# Side-chain swaps in a nanobody designed against CdiI

The target is a CdiI immunity protein domain-containing protein from Bacillus wiedmannii.

Target sequence: MDKIPPILLTNIDTLDAVFQFLAGTFHQDTFYEDALKELLEETHKEYLQDAIVFLSEFLKNDYSSEEKREYIRYSADGIYFEGLEITPLEWLENIVEILKQTVRVY

Starting nanobody, numbered sequentially like the target: EVQLQESGGGLVQAGGSLRLSCAASGSISKYFQVGWYRQAPGKQREVVAVITSSGSTIYVDSVKGRFTISRDNAKNTVYLQMNSLKPEDTAVYYCNVLSLSLPPEEEWGKGTLVTVSS

Computed backbone of the complex, before any changes:
């Protein structure tokens, strides 16, 4: 059995949080803007603040850009990134910026 | 890129009322959050009131029951009705709009001064 790289082991809690957020929010057959409106209207501000933290940690981690893109695509499997003409990494950077800007009023 | 222009600020005695307007140069219907912020001298800018595209409103506690935000997408205008004004409401008031686009679009007005004398 191949060893898991040490950096992946140190980020397991962050990776799980990222997956649960993305899969729970951007599930199949959901347009991203409608999913965001629902999230922002119906979610406790504490969870939104936590999401900003763990998504930002994921974006800053030492994974390659390709590894990050594949994890985002896997996790947010309801999003058709080719139709948006944006990479999954750029998309998640924009999602985090949206969260930061919207949460400042809660 | 929308441009925002506030109006309706001025000098008013405590207990008085003002209605602020924010005229947009284009459609505001695409913006999820539209609102008013204020900045008093020596303080950081703070939220006053926000109205979402669904009509949900958020007010800072100090203005609840006194201020009312509304948006008129047909006129591309945002309003803040300010009643029972207090000296602590003295600030420059800024209009703001925020979209959920990729990347998000945010625009600020230039601000309008509200001075509430005792």
């Amino acid at each position: 059995m191949d060893k898991i790289p040490p950096i992946l082991l140190t980020n397991i809690d962050t990776l799980d949080a990222v997956f649960q957020f993305l899969a729970g929010t951007f599930h199949q057959d959901t347009f991203y803007e409608d999913a965001l409106k629902e999230l922002l209207e119906e979610t406790h501000k504490e969870y939104l603040q936590d999401a900003i933290v763990f998504l930002s940690e994921f974006l800053k981690n030492d994974y390659s850009s390709e590894e990050k893109r594949e994890y985002i695509r896997y996790s947010a499997d309801g999003i058709y990134f080719e139709g948006l003409e944006i990479t999954p990494l750029e998309w998640l950077e924009n999602i985090v910026e949206i969260l930061k800007q919207t949460v400042r009023v809660y | 890129e929308v441009q925002l222009q506030e109006s309706g600020g001025g000098l008013v005695q405590a207990g008085g009322s003002l209605r602020l307007s924010c005229a947009a140069s284009g459609s505001i219907s695409k913006y999820f959050q539209v609102g008013w912020y204020r900045q008093a001298p020596g303080k950081q800018r703070e939220v006053v009131a926000v109205i979402t595209s669904s009509g949900s409103t958020i007010y800072v506690d100090s203005v609840k029951g006194r201020f009312t935000i509304s948006r008129d997408n047909a006129k591309n205008t945002v309003y803040l009705q300010m009643n029972s004004l207090k000296p602590e409401d003295t600030a420059v008031y800024y209009c703001n709009v925020l979209s959920l686009s990729l990347p998000p679009e945010e625009e600020w007005g230039k601000g309008t001064l509200v001075t509430v004398s005792s």

All structures and binding effects described here are computed predictions, not measurements.

Step 1. The L100Y, P103G variant is predicted to bind far more weakly than the baseline, which is the starting design. In the binder's CDR3, Leu100 lies against target Glu33, Lys37 and Leu40, while Pro103 grazes target Asn94. The variant cannot be placed reliably on the target. Tyrosine may crowd the site, or glycine may loosen the loop.

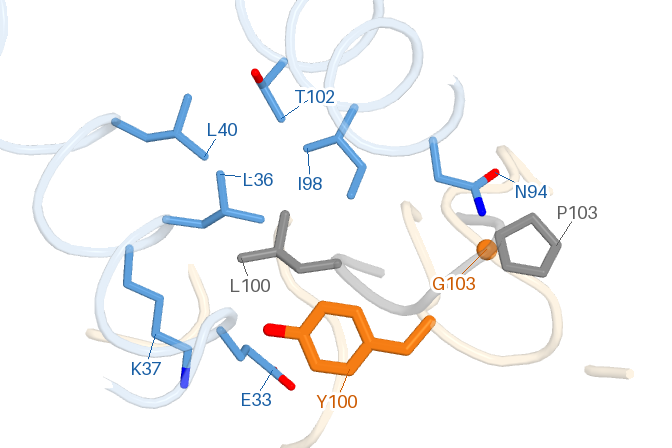
L100Y and P103G overlaid on the baseline pose near target Lys37, Leu40 and Asn94, with old side chains gray, new ones orange and target residues blue. In every panel, a dashed line is a polar contact in that particular model; the discussion ignores those that don't recur across predictions.

Step 2. Carrying F32N and S101W, the binder is predicted to underperform the baseline by a wide margin. Its CDR1 Phe32 covers target Lys37, Leu40 and Glu41, and its Ser101 brushes target Tyr32 and Ile98. No dependable pose emerges, perhaps because asparagine gives up a broad nonpolar face or because tryptophan lacks room.

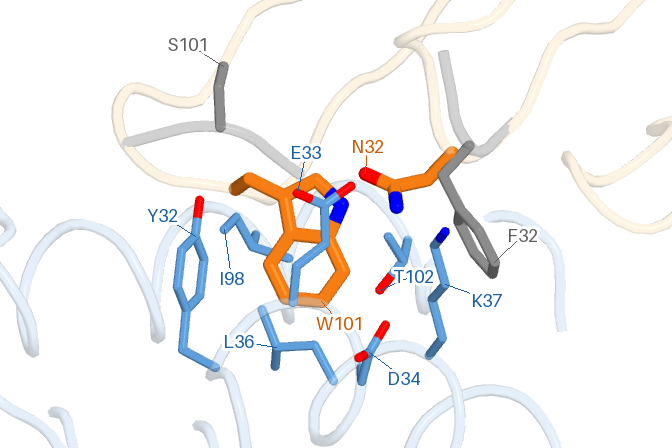
F32N and S101W overlaid on the baseline pose near target Tyr32, Lys37 and Ile98.

Step 3. As far as predicted binding goes, S53I with L102F is highly detrimental. Binder Ser53, in CDR2, just reaches target Lys37, while Leu102 nestles among target Tyr32, Leu84, Trp91 and Asn94. The variant's position is uncertain. Isoleucine offers nothing to the lysine's charge, and a rigid ring may fit less well than leucine.

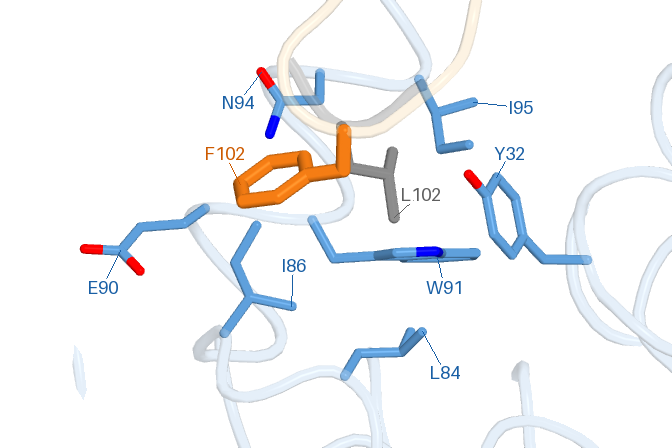
L102F overlaid on the baseline pose among target Tyr32, Leu84, Trp91 and Asn94.

Step 4. The S53I, L98Q, L100I change greatly hurts predicted binding. Besides Ser53, it replaces binder Leu98, which rests on target Gln101 and Thr102, and Leu100, beside target Leu40. No trustworthy pose results. Added polarity at 98 or branching near the backbone at 100 could disturb the fit, but no swap can be singled out.

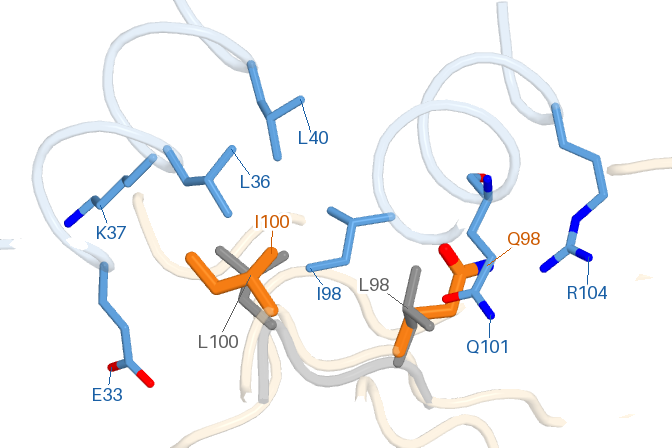
L100I and L98Q near target Lys37, Leu40 and Gln101.

Step 5. The S53D, Y59F variant is predicted to bind more strongly than the baseline. Binder Asp53 turns a glancing contact with target Lys37 into a salt bridge, although it also approaches the like-charged Glu41. Binder residue 59 has no lasting target contact before or after, so the salt bridge is the likelier cause. Elsewhere, binder Tyr37 and Ile58 gain contact with target Arg104 and Val105, respectively, and binder Gln33 leaves target Thr102. Both swaps enter the baseline.

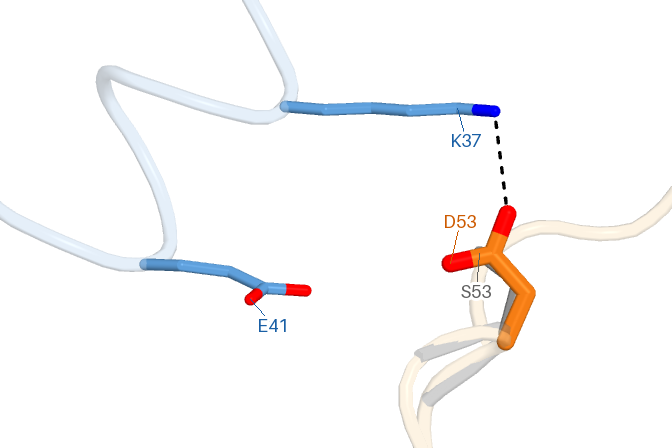
S53D beside target Lys37 and Glu41.

Step 6. With L102K, the binder is expected to fall far short of the baseline. Binder Leu102 sits against target Tyr32, Trp91 and Asn94, and the lysine version finds no reliable placement. This lone swap suggests that the largely aromatic patch cannot compensate a charged group for the water it must shed.

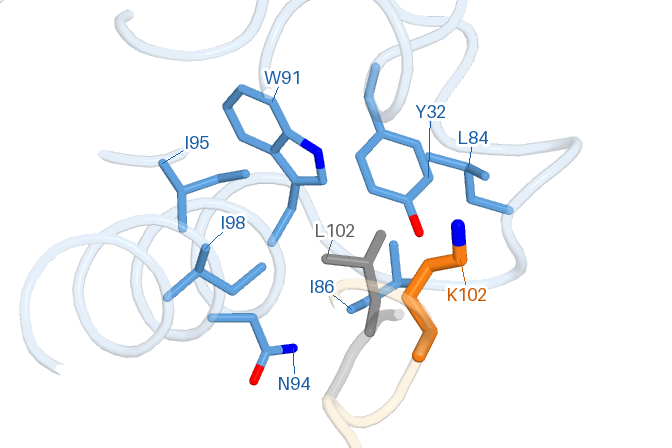
L102K overlaid on the baseline pose near target Tyr32, Trp91 and Asn94.

Step 7. For modelled binding, I58G with L102T is strongly detrimental. Glycine removes the binder side chain lying on target Val105 and Tyr106, and threonine offers target Tyr32 and Trp91 a shorter, more polar partner than leucine. The pose becomes uncertain, plausibly through lost nonpolar contact at either site.

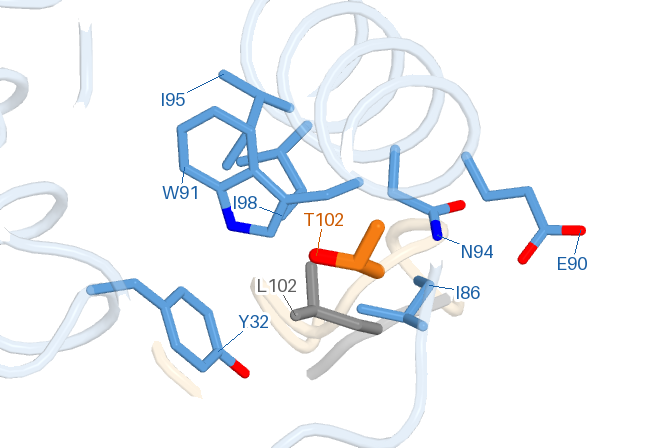
L102T overlaid on the baseline pose near target Tyr32, Trp91 and Asn94.

Step 8. The F32Y change helps predicted binding. The binder's ring stays against target Lys37 and Leu40, and its new hydroxyl allows a hydrogen bond to target Glu41. Tyrosine seems suited to a site where a nonpolar surface borders a carboxylate. Although binder Pro104 loses touch with target Asn94, the swap is carried forward.

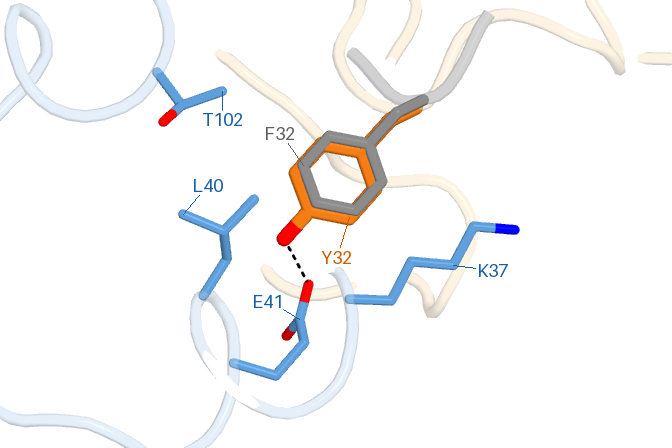
F32Y beside target Lys37, Leu40 and Glu41.

Step 9. The T52Y, I58G, E105Y variant is expected to bind more strongly than the baseline. Locally there is little to explain this. Binder residue 52 trades a hydrogen bond to target Glu41 for a light touch on Val105, Gly58 only skims target Val105 and Tyr106, and binder residue 105 still has no steady partner. The whole pose shifts, however. Binder Phe59 gains a backbone-to-backbone hydrogen bond with target Tyr106, and framework Tyr37 moves its hydrogen bond from target Arg104 to Gln101, while binder Ser56 lets go of target Glu41. The gain may come from this reseating, and all three swaps join the baseline.

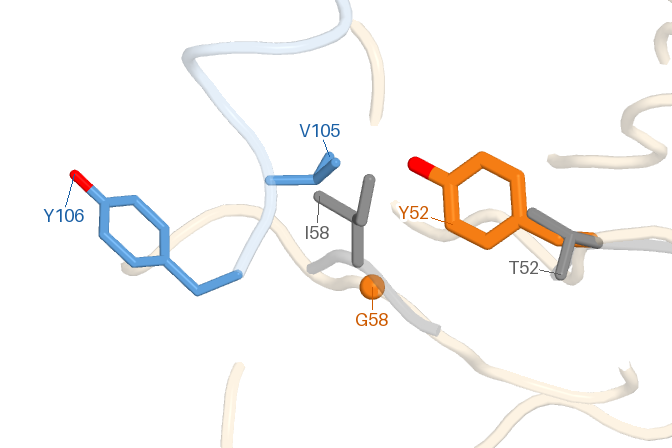
I58G and T52Y near target Val105 and Tyr106, with the previous binder overlaid on the new pose.

Step 10. Carrying D53S and F59Y, the binder is predicted to trail the baseline badly. These reversions remove the salt bridge to target Lys37 and the backbone bond to target Tyr106, leaving binder Tyr59 only grazing target Arg104 and Val105. Binder Tyr32 also loses its bond to target Glu41. Either reversion could contribute.

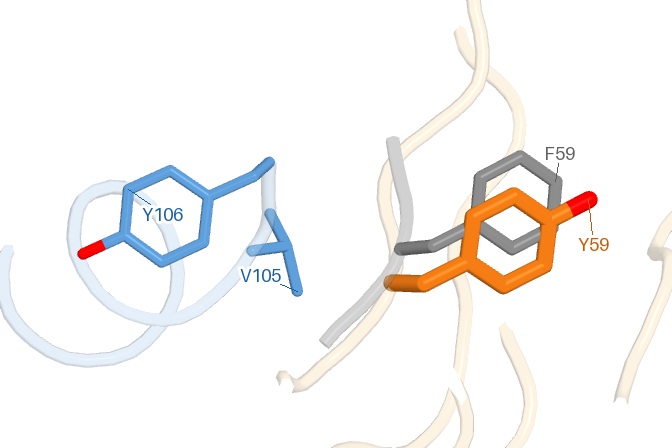
F59Y near target Val105 and Tyr106.

Step 11. In terms of predicted binding, Y52F with L102Y is very detrimental. Binder Phe52 settles against target Tyr106. Binder Tyr102 keeps the contacts that leucine makes in the shifted pose, with target Tyr32, Ile79 and Leu84, and adds a hydrogen bond to the backbone of target Tyr80. Binder Glu46 also gains a salt bridge to target Arg104. Yet the hydrogen bonds from binder Tyr32, Phe59 and Ser101 to target Glu41, Tyr106 and Tyr32, respectively, all vanish, and these losses apparently outweigh the gains.

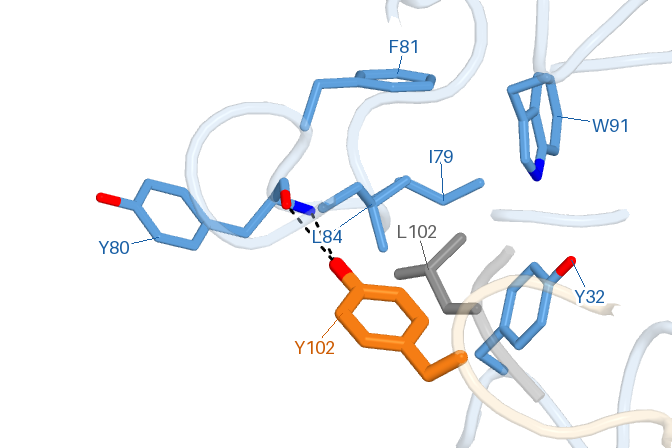
L102Y among target Tyr32, Ile79, Tyr80 and Leu84.

Step 12. The D53I change severely hurts computed binding. Binder Ile53 makes no lasting contact where aspartate paired with target Lys37, and the hydrogen bonds of binder Tyr32 and Ser101 disappear too. As a single swap, it suggests that the salt bridge is worth more than any relief of repulsion from target Glu41.

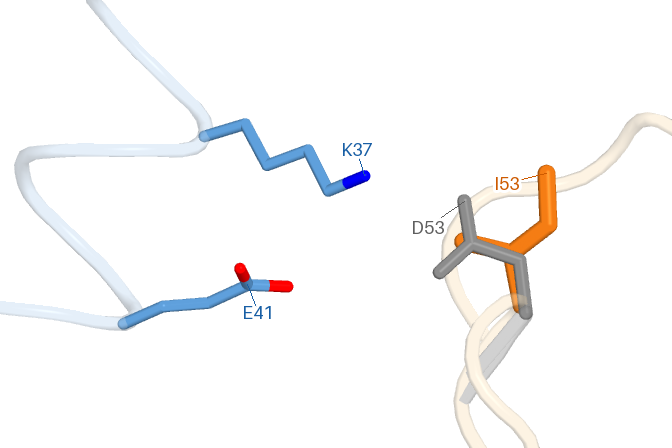
D53I near target Lys37 and Glu41.

Step 13. The T57S, G58H, L102V variant is expected to bind much more weakly than the baseline. Binder residue 57 loses its faint contact with target Tyr106, while His58 leans on target Val105 and hydrogen-bonds to its backbone. The pose shifts, and binder Val102 leaves target Ile79 and Leu84 for Trp91 and Asn94. Binder Glu106 gains a salt bridge to target Arg104, but binder Tyr32 and Tyr37 lose their bonds to target Glu41 and Gln101. The new arrangement seems a poor trade.

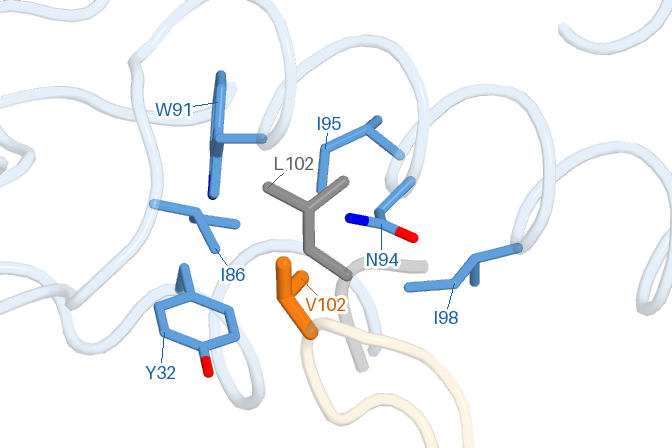
L102V near target Tyr32, Trp91 and Asn94, with the previous binder overlaid on the new pose.

Step 14. With L100Q and P103S, the binder is expected to perform far below the baseline. Binder Leu100 now lies against target Leu36, Lys37 and Leu40, and Pro103 against target Ile86. The variant has no credible pose. Both replacements bring polar groups to mostly nonpolar surfaces, and serine may also relax the loop.

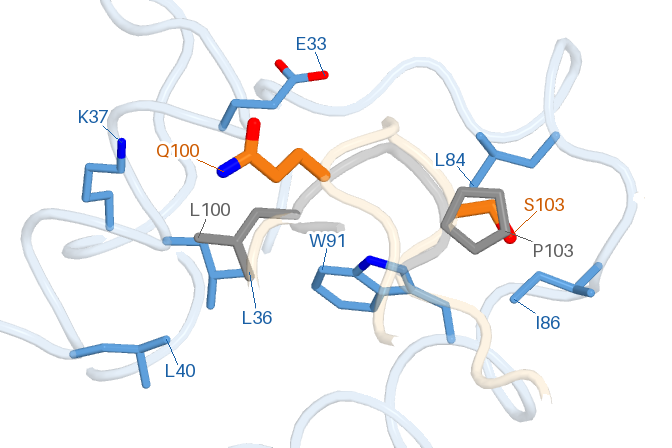
L100Q and P103S near target Leu36, Lys37, Leu40 and Ile86.

Step 15. Where predicted binding is concerned, L98K with S101D is sharply detrimental. Binder Leu98 contacts target Ile98, and the backbone of binder Ser101 hydrogen-bonds to target Tyr32. The variant cannot be positioned with any certainty, possibly because it brings charges next to uncharged partners.

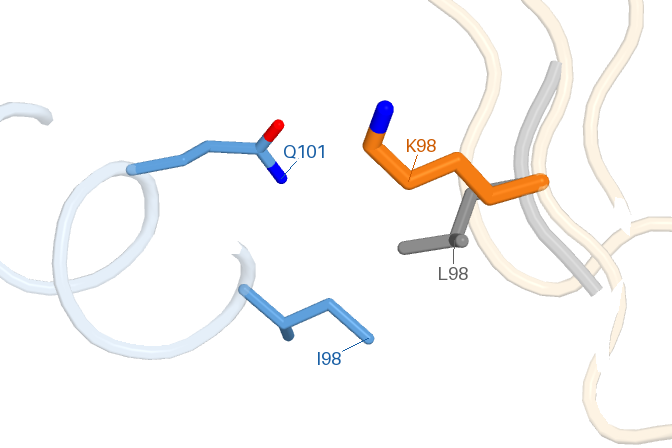
L98K overlaid on the baseline pose near target Ile98 and Gln101.

Step 16. The Y52W, L102Y change hurts predicted binding. Binder Trp52 spreads over target Val105 and Tyr106, and Tyr102 again bonds to the backbone of target Tyr80, but binder Tyr32 and Phe59 lose their hydrogen bonds. The setback is milder than in step 11, which differs only in having Phe52, so tryptophan's broader contact may offset part of the cost.

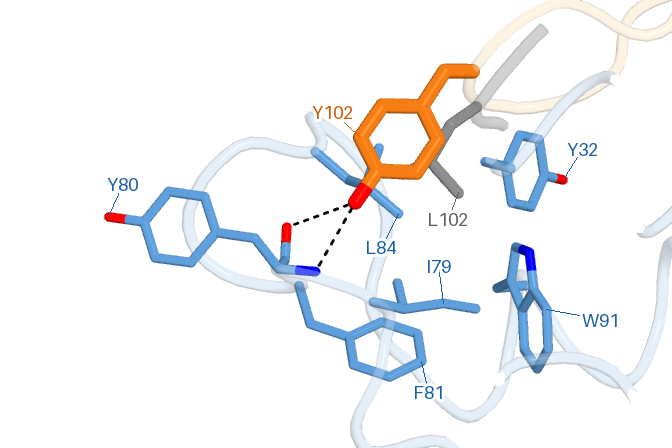
L102Y beside target Tyr32, Ile79, Tyr80 and Leu84.

Step 17. The Y52D, F59N, L102F variant is predicted to bind far more weakly than the baseline. It replaces the binder's aromatic residues near target Val105 and Tyr106 with small polar ones, and the leucine against target Tyr32, Ile79 and Leu84 with a ring. No reliable pose remains to show which matters most.

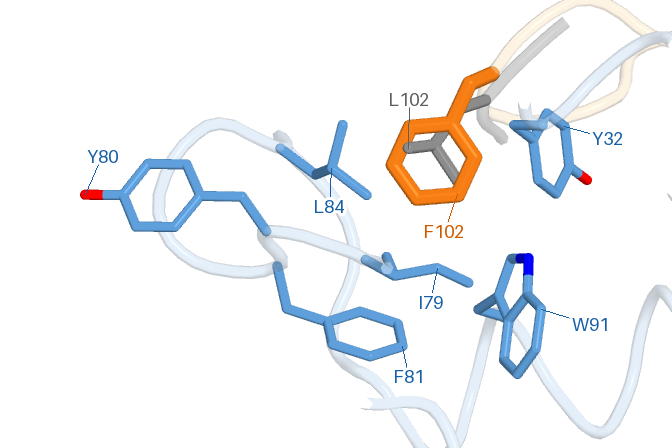
L102F near target Tyr32, Ile79 and Leu84.

Step 18. Carrying P103F, the binder is predicted to lag well behind the baseline. Binder Phe103 keeps proline's contact with target Ile86 and adds Leu84. However, binder Ser101 loses its backbone bond to target Tyr32, and binder Pro104 parts from target Asn94. Proline probably holds CDR3 in a shape that its neighbors need.

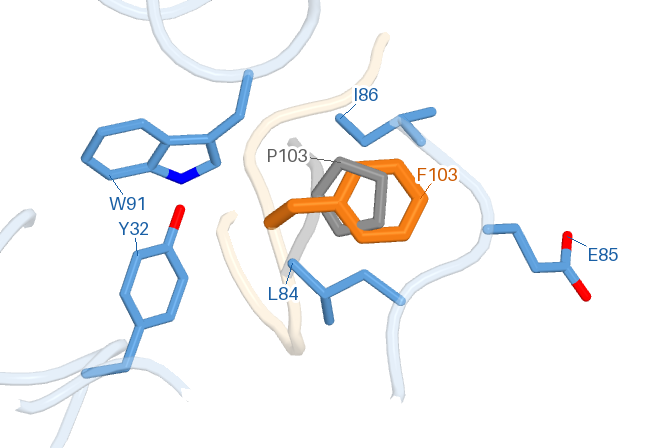
P103F beside target Leu84 and Ile86.

Step 19. For predicted binding, Y32F with G58N is highly detrimental. Binder Phe32 still covers target Lys37, Leu40 and Glu41, but its ring cannot hydrogen-bond to the glutamate. Binder Asn58 presses on target Val105, while binder Tyr37 and Phe59 lose their bonds to target Gln101 and Tyr106. The missing hydroxyl fits the lesson of step 8, though added bulk at 58 may share the cost.

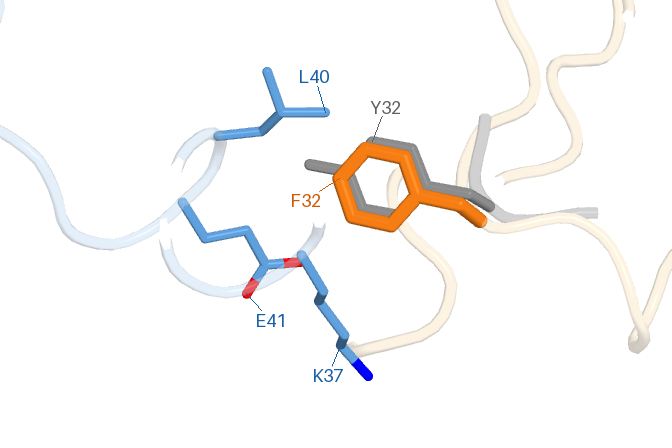
Y32F beside target Lys37, Leu40 and Glu41.

The best design overall is the baseline from step 9, carrying F32Y, T52Y, S53D, I58G, Y59F and E105Y. It has a confidently modelled interface and is predicted to bind far better than the starting nanobody.

Final sequence: EVQLQESGGGLVQAGGSLRLSCAASGSISKYYQVGWYRQAPGKQREVVAVIYDSGSTGFVDSVKGRFTISRDNAKNTVYLQMNSLKPEDTAVYYCNVLSLSLPPYEEWGKGTLVTVSS

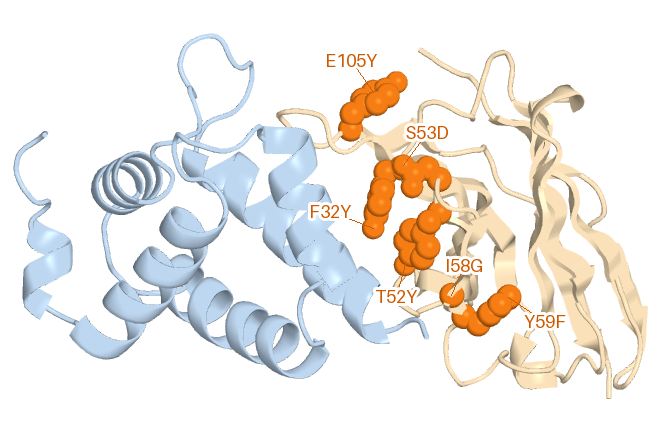
The final complex, with the target pale blue, the binder pale orange and side chains that differ from the start as orange spheres.

Along the target helix bearing Lys37, Leu40 and Glu41, the predictions favor a binder with tyrosine at 32, supplying both a nonpolar face and a hydrogen bond, and aspartate at 53, pairing with the lysine. Single swaps support both choices.

They also favor a compact, nonpolar CDR3. Binder Leu98 meets target Ile98, Leu100 meets Leu36 and Leu40, and Leu102 meets Tyr32, Ile79 and Leu84. Binder Pro103 and Pro104 rest on target Ile86 and Ile98, and the Ser101 backbone bonds to target Tyr32. Every variant altering these leucines or Pro103 fares worse, although only L102K and P103F are tested alone.

Toward the target's C-terminus, the favored pose has binder Gln33 and Tyr37 bonding to Gln101, binder Val47 against Arg104 and Val105, and the backbone of binder Phe59 paired with Tyr106. Tyrosine at 52 and glycine at 58 accompany this pose, but their separate contributions are unresolved. The predictions argue against charge at 102, a nonpolar residue at 53, an aromatic ring in place of Pro103, and new local contacts that come at the expense of hydrogen bonds elsewhere in the interface.